An arginine on one of the target's loops stood out at this site, because the starting binder met it with both an oppositely charged aspartate and a like-charged arginine. The target was the NAD(+)–rifampin ADP-ribosyltransferase of Staphylococcus equorum, and the binder was a nanobody, numbered sequentially along its chain.

Target sequence: MNNGRTKRSVGSRTIFHGTKVELQIGDLLQTQRISNYQNRKMNHIYFTGALDTAKWGAELAAALADEPAQEHIYIIEPMGAFENDPNVTDKKFPGNPTRSYRSTEPLRIVAKLATWERHSNDDIEQMLKGLEQLRKDGLDIIED

Starting nanobody: EVQLVESGGGLVQAGGSLRLSCVASGITYPSIRMAWYRQPPGNERDWVATIEGSEGVYADSVKGRFTVSRDNAKNTLYLQMNSLEPEDTATYYCWDDDYEIWGQGTLVTVSS

In silico complex, binder last:
Amino acid sequence: MNNGRTKRSVGSRTIFHGTKVELQIGDLLQTQRISNYQNRKMNHIYFTGALDTAKWGAELAAALADEPAQEHIYIIEPMGAFENDPNVTDKKFPGNPTRSYRSTEPLRIVAKLATWERHSNDDIEQMLKGLEQLRKDGLDIIED
Amino acid sequence: EVQLVESGGGLVQAGGSLRLSCVASGITYPSIRMAWYRQPPGNERDWVATIEGSEGVYADSVKGRFTVSRDNAKNTLYLQMNSLEPEDTATYYCWDDDYEIWGQGTLVTVSS
Repeated sequence: MNNGRTKRSVGSRTIFHGTKVELQIGDLLQTQRISNYQNRKMNHIYFTGALDTAKWGAELAAALADEPAQEHIYIIEPMGAFENDPNVTDKKFPGNPTRSYRSTEPLRIVAKLATWERHSNDDIEQMLKGLEQLRKDGLDIIED
Repeated sequence: EVQLVESGGGLVQAGGSLRLSCVASGITYPSIRMAWYRQPPGNERDWVATIEGSEGVYADSVKGRFTVSRDNAKNTLYLQMNSLEPEDTATYYCWDDDYEIWGQGTLVTVSS
């Protein structure tokens, strides 16, 4: 319903997806369950309404890649229902401070960010060390 | 009630410049993220630029020519558009991500 003063469009709000995967405008990003899956099967695709959070997605994906990878941030449109990401919301933090979401439905790629201000190398290294420590302690459990 | 009102659109020759404004009223806190979108005639609404905090990010098609900025004291979002091309012709919309509302748009026409 139009307000008569402003027009709300749920499918047009700015939602980011940070990744190492090169995608084209119009592509549908789907869950990795379809691929024969290297070592991890993911039931959900993760995305965010916060640019800072999307940067981590792209930077960590590239940094943890087995081969050199470029960082990408896309604007996406969810094609179906989505929910808060339980790994960083509701269960661990009140509300959704990082504006993080996940869906089992495809995401349509609608735009690509030309450039952005990356987190510093020190910040990324600190994050990677934290993730490695969680892995060593057996605390890297992901609800997917 | 939160409202966004865009202004500054008009007719400009290719190579020209325009500055769009989007004034927010009825807000109680400054928004963290705001954006500009545009809808070319007969096409869907395309993302142009987002500002989060003080960082502006841009679509490839406008990088280097457009600058997004804002003045939180005036609750106003700006889009400085330089080196305009006929392909920039569209209705430009302001989006406030925190309040999840659109403005009603301002038409920009770039003549060749």

All structures were computed, and every effect on binding was judged from a model's assessment of the predicted interface, not from measurement. Each step was built on and compared with the reference, the best design up to that point.

## Step 1: position 52

Isoleucine in place of Glu52, in the binder's CDR2, was predicted to diminish binding sharply. The glutamate had hydrogen-bonded to the backbone of target Leu51 and Asp52 and rested against Leu51. Isoleucine's side chain cannot form such bonds, which may be why no reliable complex emerged.

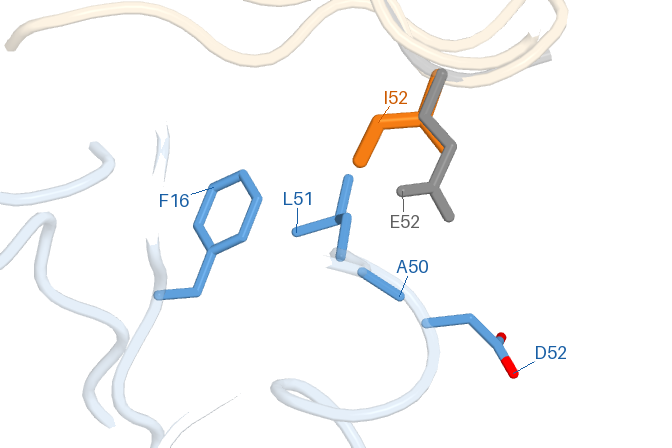
Isoleucine (orange) in place of Glu52 (gray), overlaid on the reference pose near target Ala50, Leu51 and Asp52 (blue). In every panel, a dashed line is a polar contact in that particular model; a bond that most other predictions lack is treated as absent in the text.

## Step 2: position 58

Valine in place of CDR2 Tyr58 gave a large predicted loss, leaving the binder's placement uncertain. The tyrosine had bonded to target Ala114 backbone to backbone, which valine could also do, so the contacts did not explain the result.

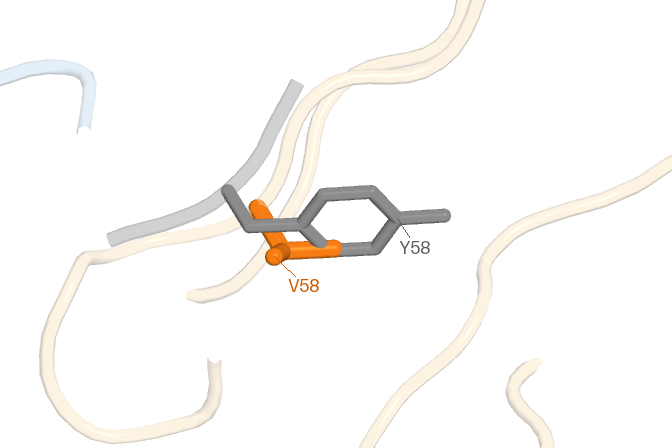
Valine in place of Tyr58 on the reference pose, with no target residue near enough to show.

## Step 3: positions 55 and 58

Tyrosine in place of Glu55, with tryptophan in place of Tyr58, scored far below the reference and could not be placed reliably. In CDR2, Glu55 had formed a salt bridge with target Lys55 and a hydrogen bond to the backbone of Glu117, despite lying near that residue's negative charge. Tyrosine forfeited the bridge, but either mutation could have been responsible.

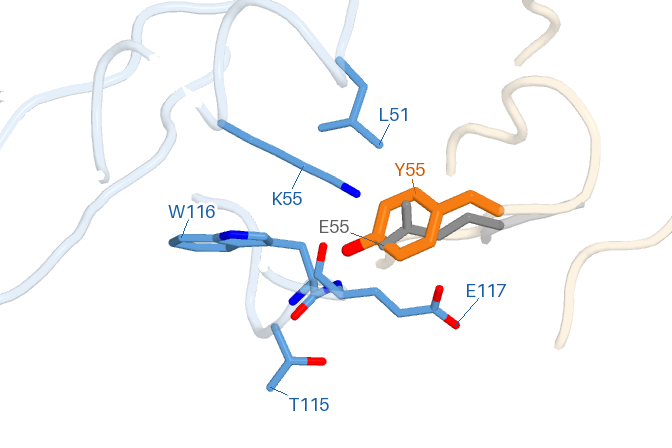
Tyrosine in place of Glu55 on the reference pose, near target Lys55, Trp116 and Glu117.

## Step 4: position 50

With serine in place of CDR2 Thr50, the modelled interaction got stronger, and this design became the reference. Threonine had grazed target Thr14 and Phe16, serine only Thr14. Elsewhere, binder Arg33, Glu52 and Glu55 gained contact with target Arg99, Ala50 and Leu51, respectively, although Arg33 lost its hydrogen bond to the Gly49 backbone. Removing a methyl group perhaps let these neighbours settle closer.

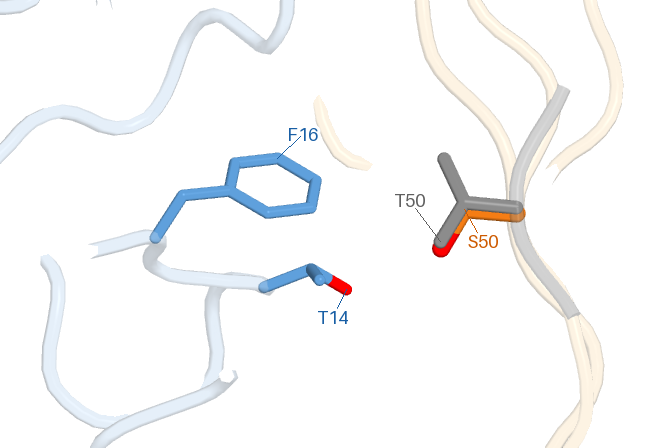
Serine in place of Thr50, beside target Thr14 and Phe16.

## Step 5: position 97

Tyrosine in place of CDR3 Asp97 brought a steep predicted loss and no dependable model of the complex. Aspartate had paired with target Arg99 and hydrogen-bonded to the Thr14 backbone. A bulky, neutral ring probably suited this positively charged spot poorly.

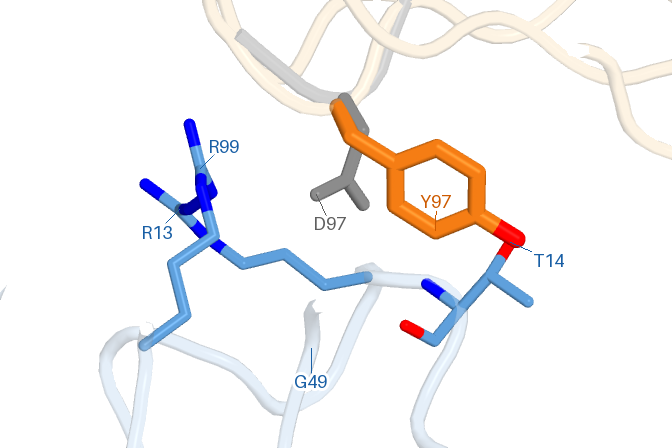
Tyrosine in place of Asp97 on the reference pose, near target Arg13, Thr14 and Arg99.

## Step 6: position 98

Serine in place of CDR3 Asp98 scored far below the reference, with its position on the target unresolved. Asp98 had also formed a salt bridge with target Arg99, and removing negative charge from this region may have been the cost.

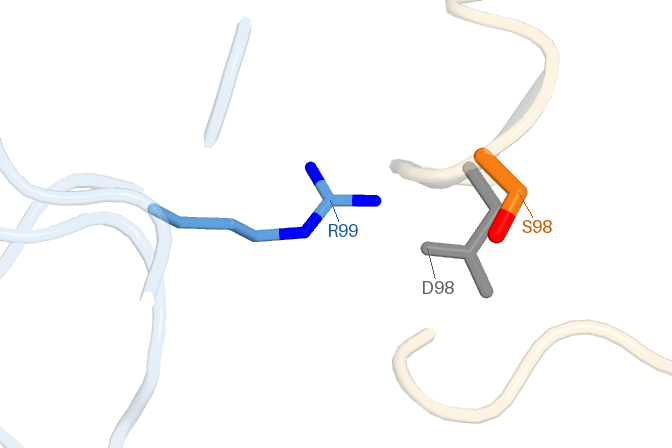
Serine in place of Asp98 on the reference pose, near target Arg99.

## Step 7: positions 55 and 58

The modelled interaction got much weaker with valine in place of Glu55 and glutamine in place of Tyr58, and no arrangement was convincing. Valine could neither pair with target Lys55 nor hydrogen-bond to Glu117 through its side chain, though the two mutations' effects were not separated.

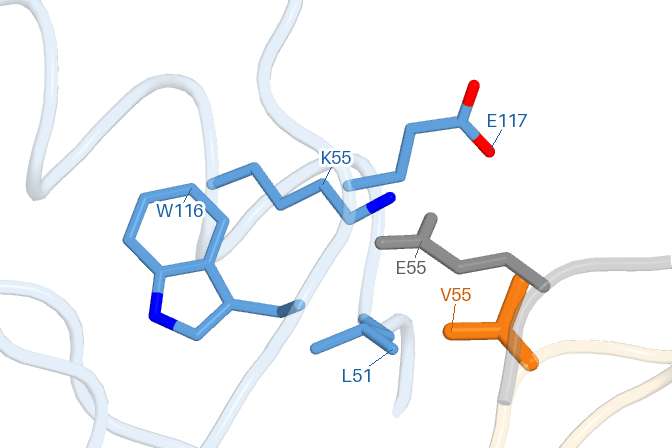
Valine in place of Glu55, near target Leu51, Lys55 and Glu117.

## Step 8: position 52

Arginine in place of Glu52 was predicted to diminish binding greatly, and the complex became uncertain. Target Leu51 and Asp52 lie in a helix, where exposed backbone amides would welcome a carboxylate. Arginine, a hydrogen-bond donor, presumably could no more accept those bonds than isoleucine could.

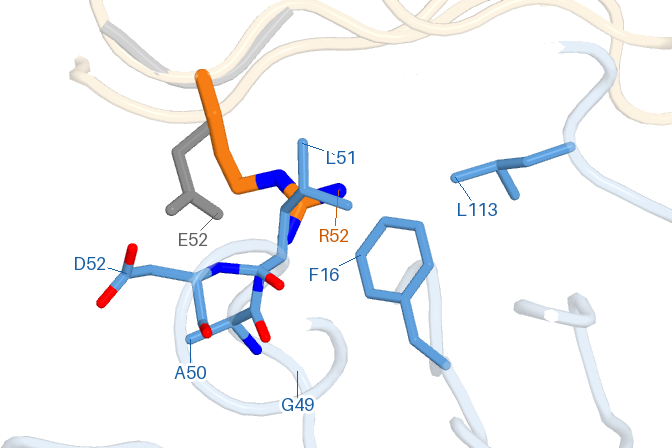
Arginine in place of Glu52 on the reference pose, near target Ala50, Leu51 and Asp52.

## Step 9: position 59

A large predicted loss followed from aspartate in place of CDR2 Ala59, with no trustworthy placement. Alanine had only brushed target Lys112 and Ala114, so lost contacts explained little; a larger, charged group may have fitted badly.

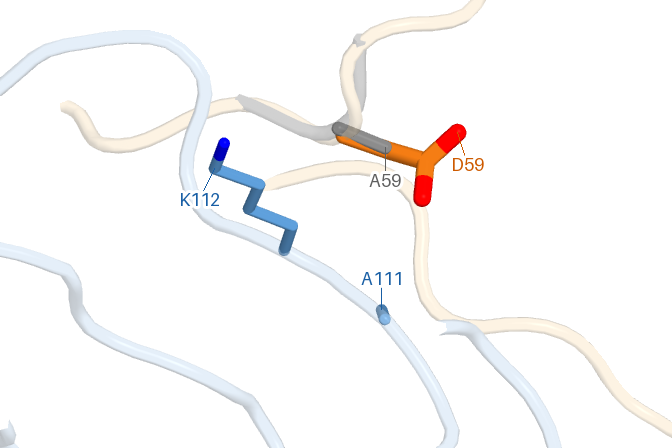
Aspartate in place of Ala59 on the reference pose, near target Ala111 and Lys112.

## Step 10: positions 55 and 98

Phenylalanine in place of Glu55 and leucine in place of Asp98 together scored far below the reference, without a credible complex. Hydrophobic groups replaced the acidic partners of target Lys55 and Arg99, and either change might have sufficed.

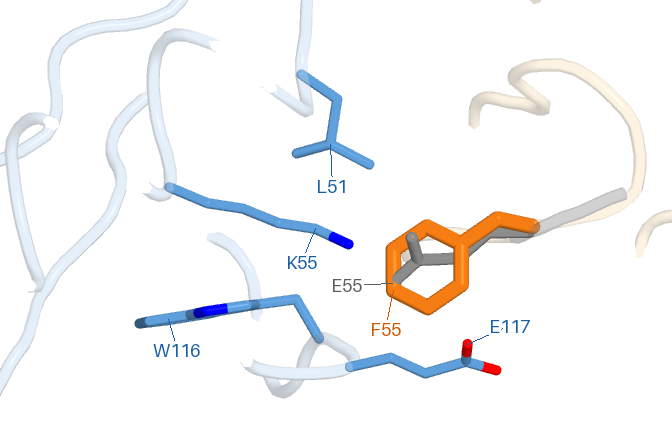
Phenylalanine in place of Glu55 on the reference pose, near target Leu51, Lys55 and Glu117.

## Step 11: position 97

With tryptophan in place of Asp97, the modelled interaction got far weaker and the binder found no reliable seat. As with tyrosine, the carboxylate that had engaged target Arg99 and Thr14 was gone, suggesting that aromatic surface could not substitute for charge.

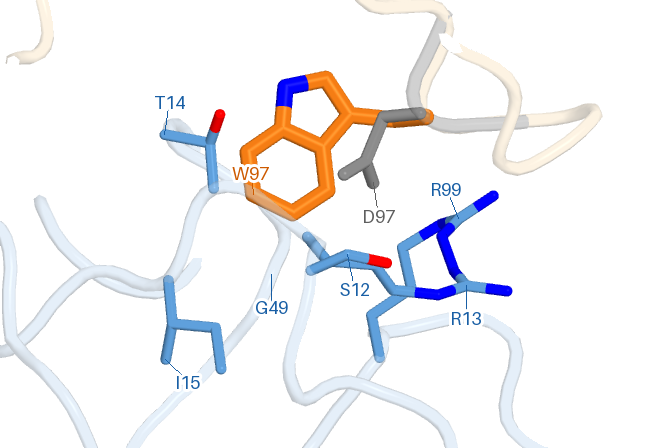
Tryptophan in place of Asp97 on the reference pose, near target Arg13, Thr14 and Arg99.

## Step 12: positions 55 and 100

Arginine in place of Glu55, with aspartate in place of CDR3 Glu100, produced a large predicted loss and an ill-defined complex. Arginine might have complemented target Glu117 but would repel Lys55, while the shorter aspartate might not reach Glu100's salt-bridge partner, target Arg13. Neither was tested alone.

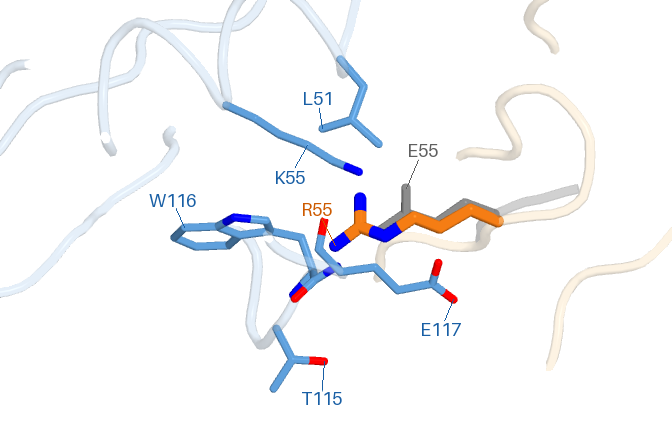
Arginine in place of Glu55 on the reference pose, near target Lys55 and Glu117.

## Step 13: positions 33 and 95

Glutamine in place of CDR1 Arg33 and asparagine in place of CDR3 Trp95 were together predicted to boost binding, and both were carried forward. Arg33 had lain against target Ala50 and the like-charged Arg99; glutamine hydrogen-bonded to the backbone of Thr14 and Gly49 and nestled against Thr14 and Phe16. Trp95 had covered target Ser12 and Arg13, whereas asparagine hydrogen-bonded to the Ser12 backbone and to Thr14. Reduced repulsion and new polar bonds could both have contributed.

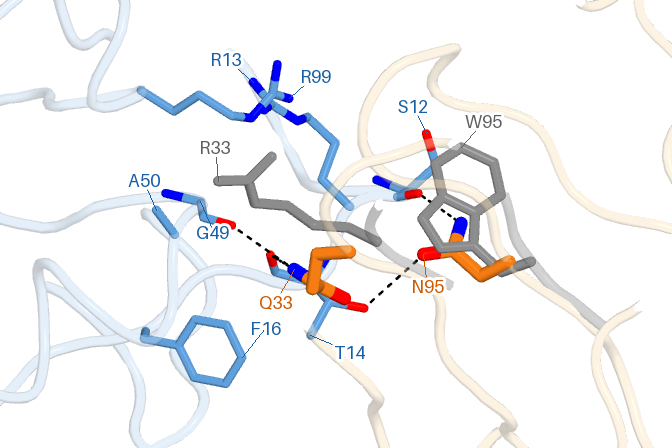
Glutamine in place of Arg33 and asparagine in place of Trp95, near target Ser12, Thr14, Gly49 and Arg99.

## Step 14: positions 55 and 58

Leucine in place of Glu55, with glycine in place of Tyr58, scored far below the new reference. The binder shifted, and neither position kept a stable contact, losing the links to target Lys55, Glu117 and Ala114. Binder Gln33, Glu52 and Asp60 also lost packing. Lost charge and a more flexible backbone were both plausible causes.

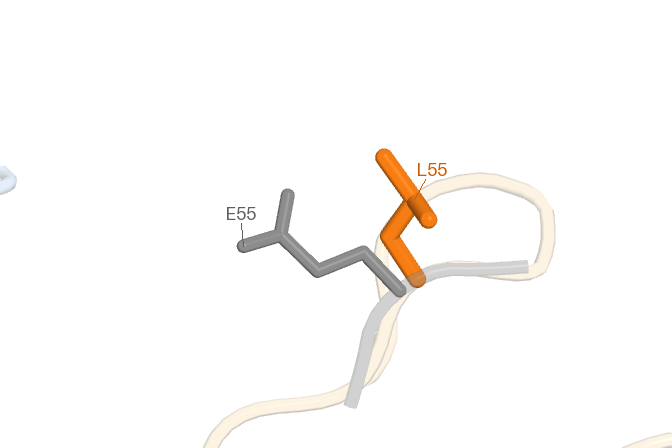
Leucine in place of Glu55, with the reference binder overlaid on the new pose and no target residue near enough to show.

## Step 15: position 98

Glutamate in place of Asp98 left predicted binding essentially unchanged and was not retained. The salt bridge to target Arg99 lapsed, as did binder Asp97's bond to the Thr14 backbone. Nearby negative charge may thus have mattered more than that particular bridge, although serine had been tested in an earlier reference.

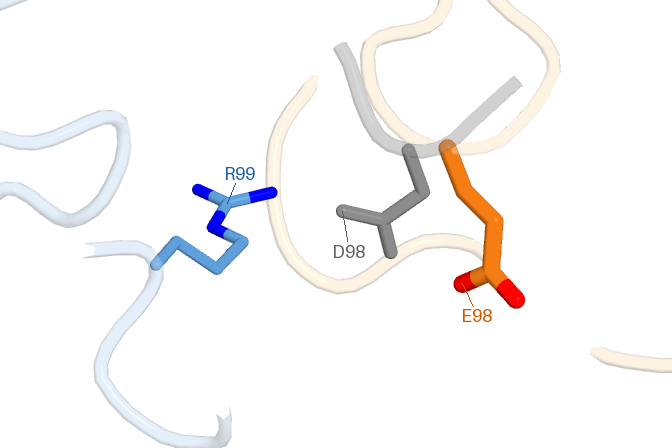
Glutamate in place of Asp98, near target Arg99.

## Step 16: positions 50, 58 and 97

Threonine in place of Ser50, glutamine in place of Tyr58 and glutamate in place of Asp97 gave a predicted gain, and all were kept. The restored threonine leaned on target Phe16, and Gln58 preserved the backbone bond to Ala114. Glu97 lost aspartate's bond to Thr14 but kept salt bridges to Arg13 and Arg99 and now lay against both, plausibly through its longer reach. Binder Asp60 gained packing and a backbone bond with target Lys112, while Gln33 and Glu52 lost some packing. No single mutation could be credited, but glutamine's acceptance here pointed to valine as the likelier problem in step 7.

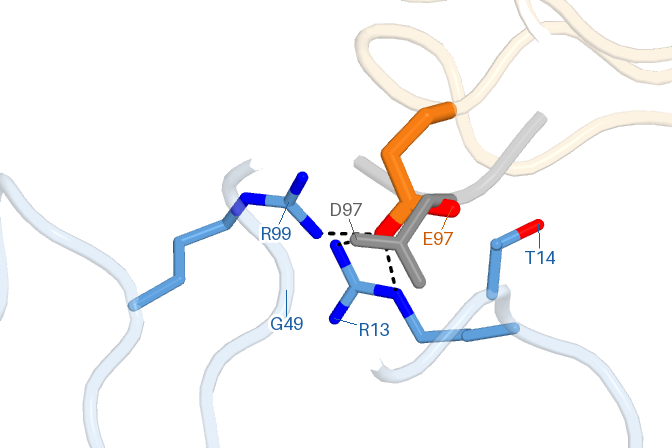
Glutamate in place of Asp97, near target Arg13, Thr14 and Arg99.

## What the predictions favored

The design from step 16 was the best overall, scoring far above the start with a confidently modelled interface. It differed from the start at Gln33, Gln58, Asn95 and Glu97.

Final nanobody: EVQLVESGGGLVQAGGSLRLSCVASGITYPSIQMAWYRQPPGNERDWVATIEGSEGVQADSVKGRFTVSRDNAKNTLYLQMNSLEPEDTATYYCNDEDYEIWGQGTLVTVSS

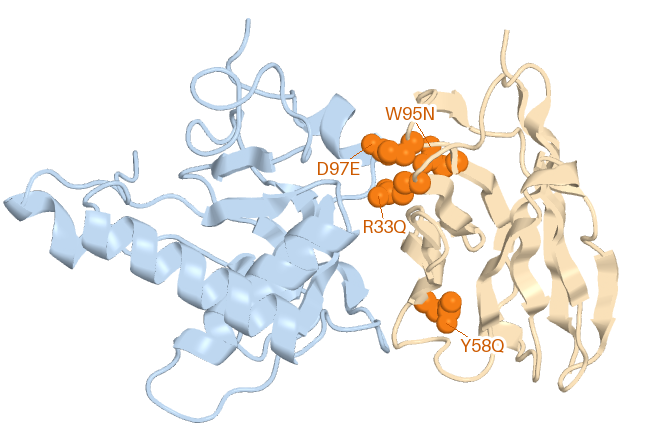
The final complex, with the target pale blue, the binder pale orange and side chains that differ from the start as orange spheres.

The predictions favored acidic binder residues facing this basic site: position 97 between target Arg13 and Arg99, position 98 nearby, and Glu52 against the backbone of Leu51 and Asp52. Glu55, opposite target Lys55, also appeared important, though it was never mutated alone. Binder Glu100 and Glu44 added salt bridges to Arg13 and Arg108.

Neutral amides at 33 and 95 were favored as a pair, with serine or threonine at 50 and tyrosine or glutamine at 58, whose backbone held target Ala114. Binder Trp47 and Val57, never varied, covered the hydrophobic patch of target Ile75, Ala111, Leu51, Leu113 and Trp116. The predictions argued against trading the interface acids for neutral or basic residues, and against valine at 58 or aspartate at 59.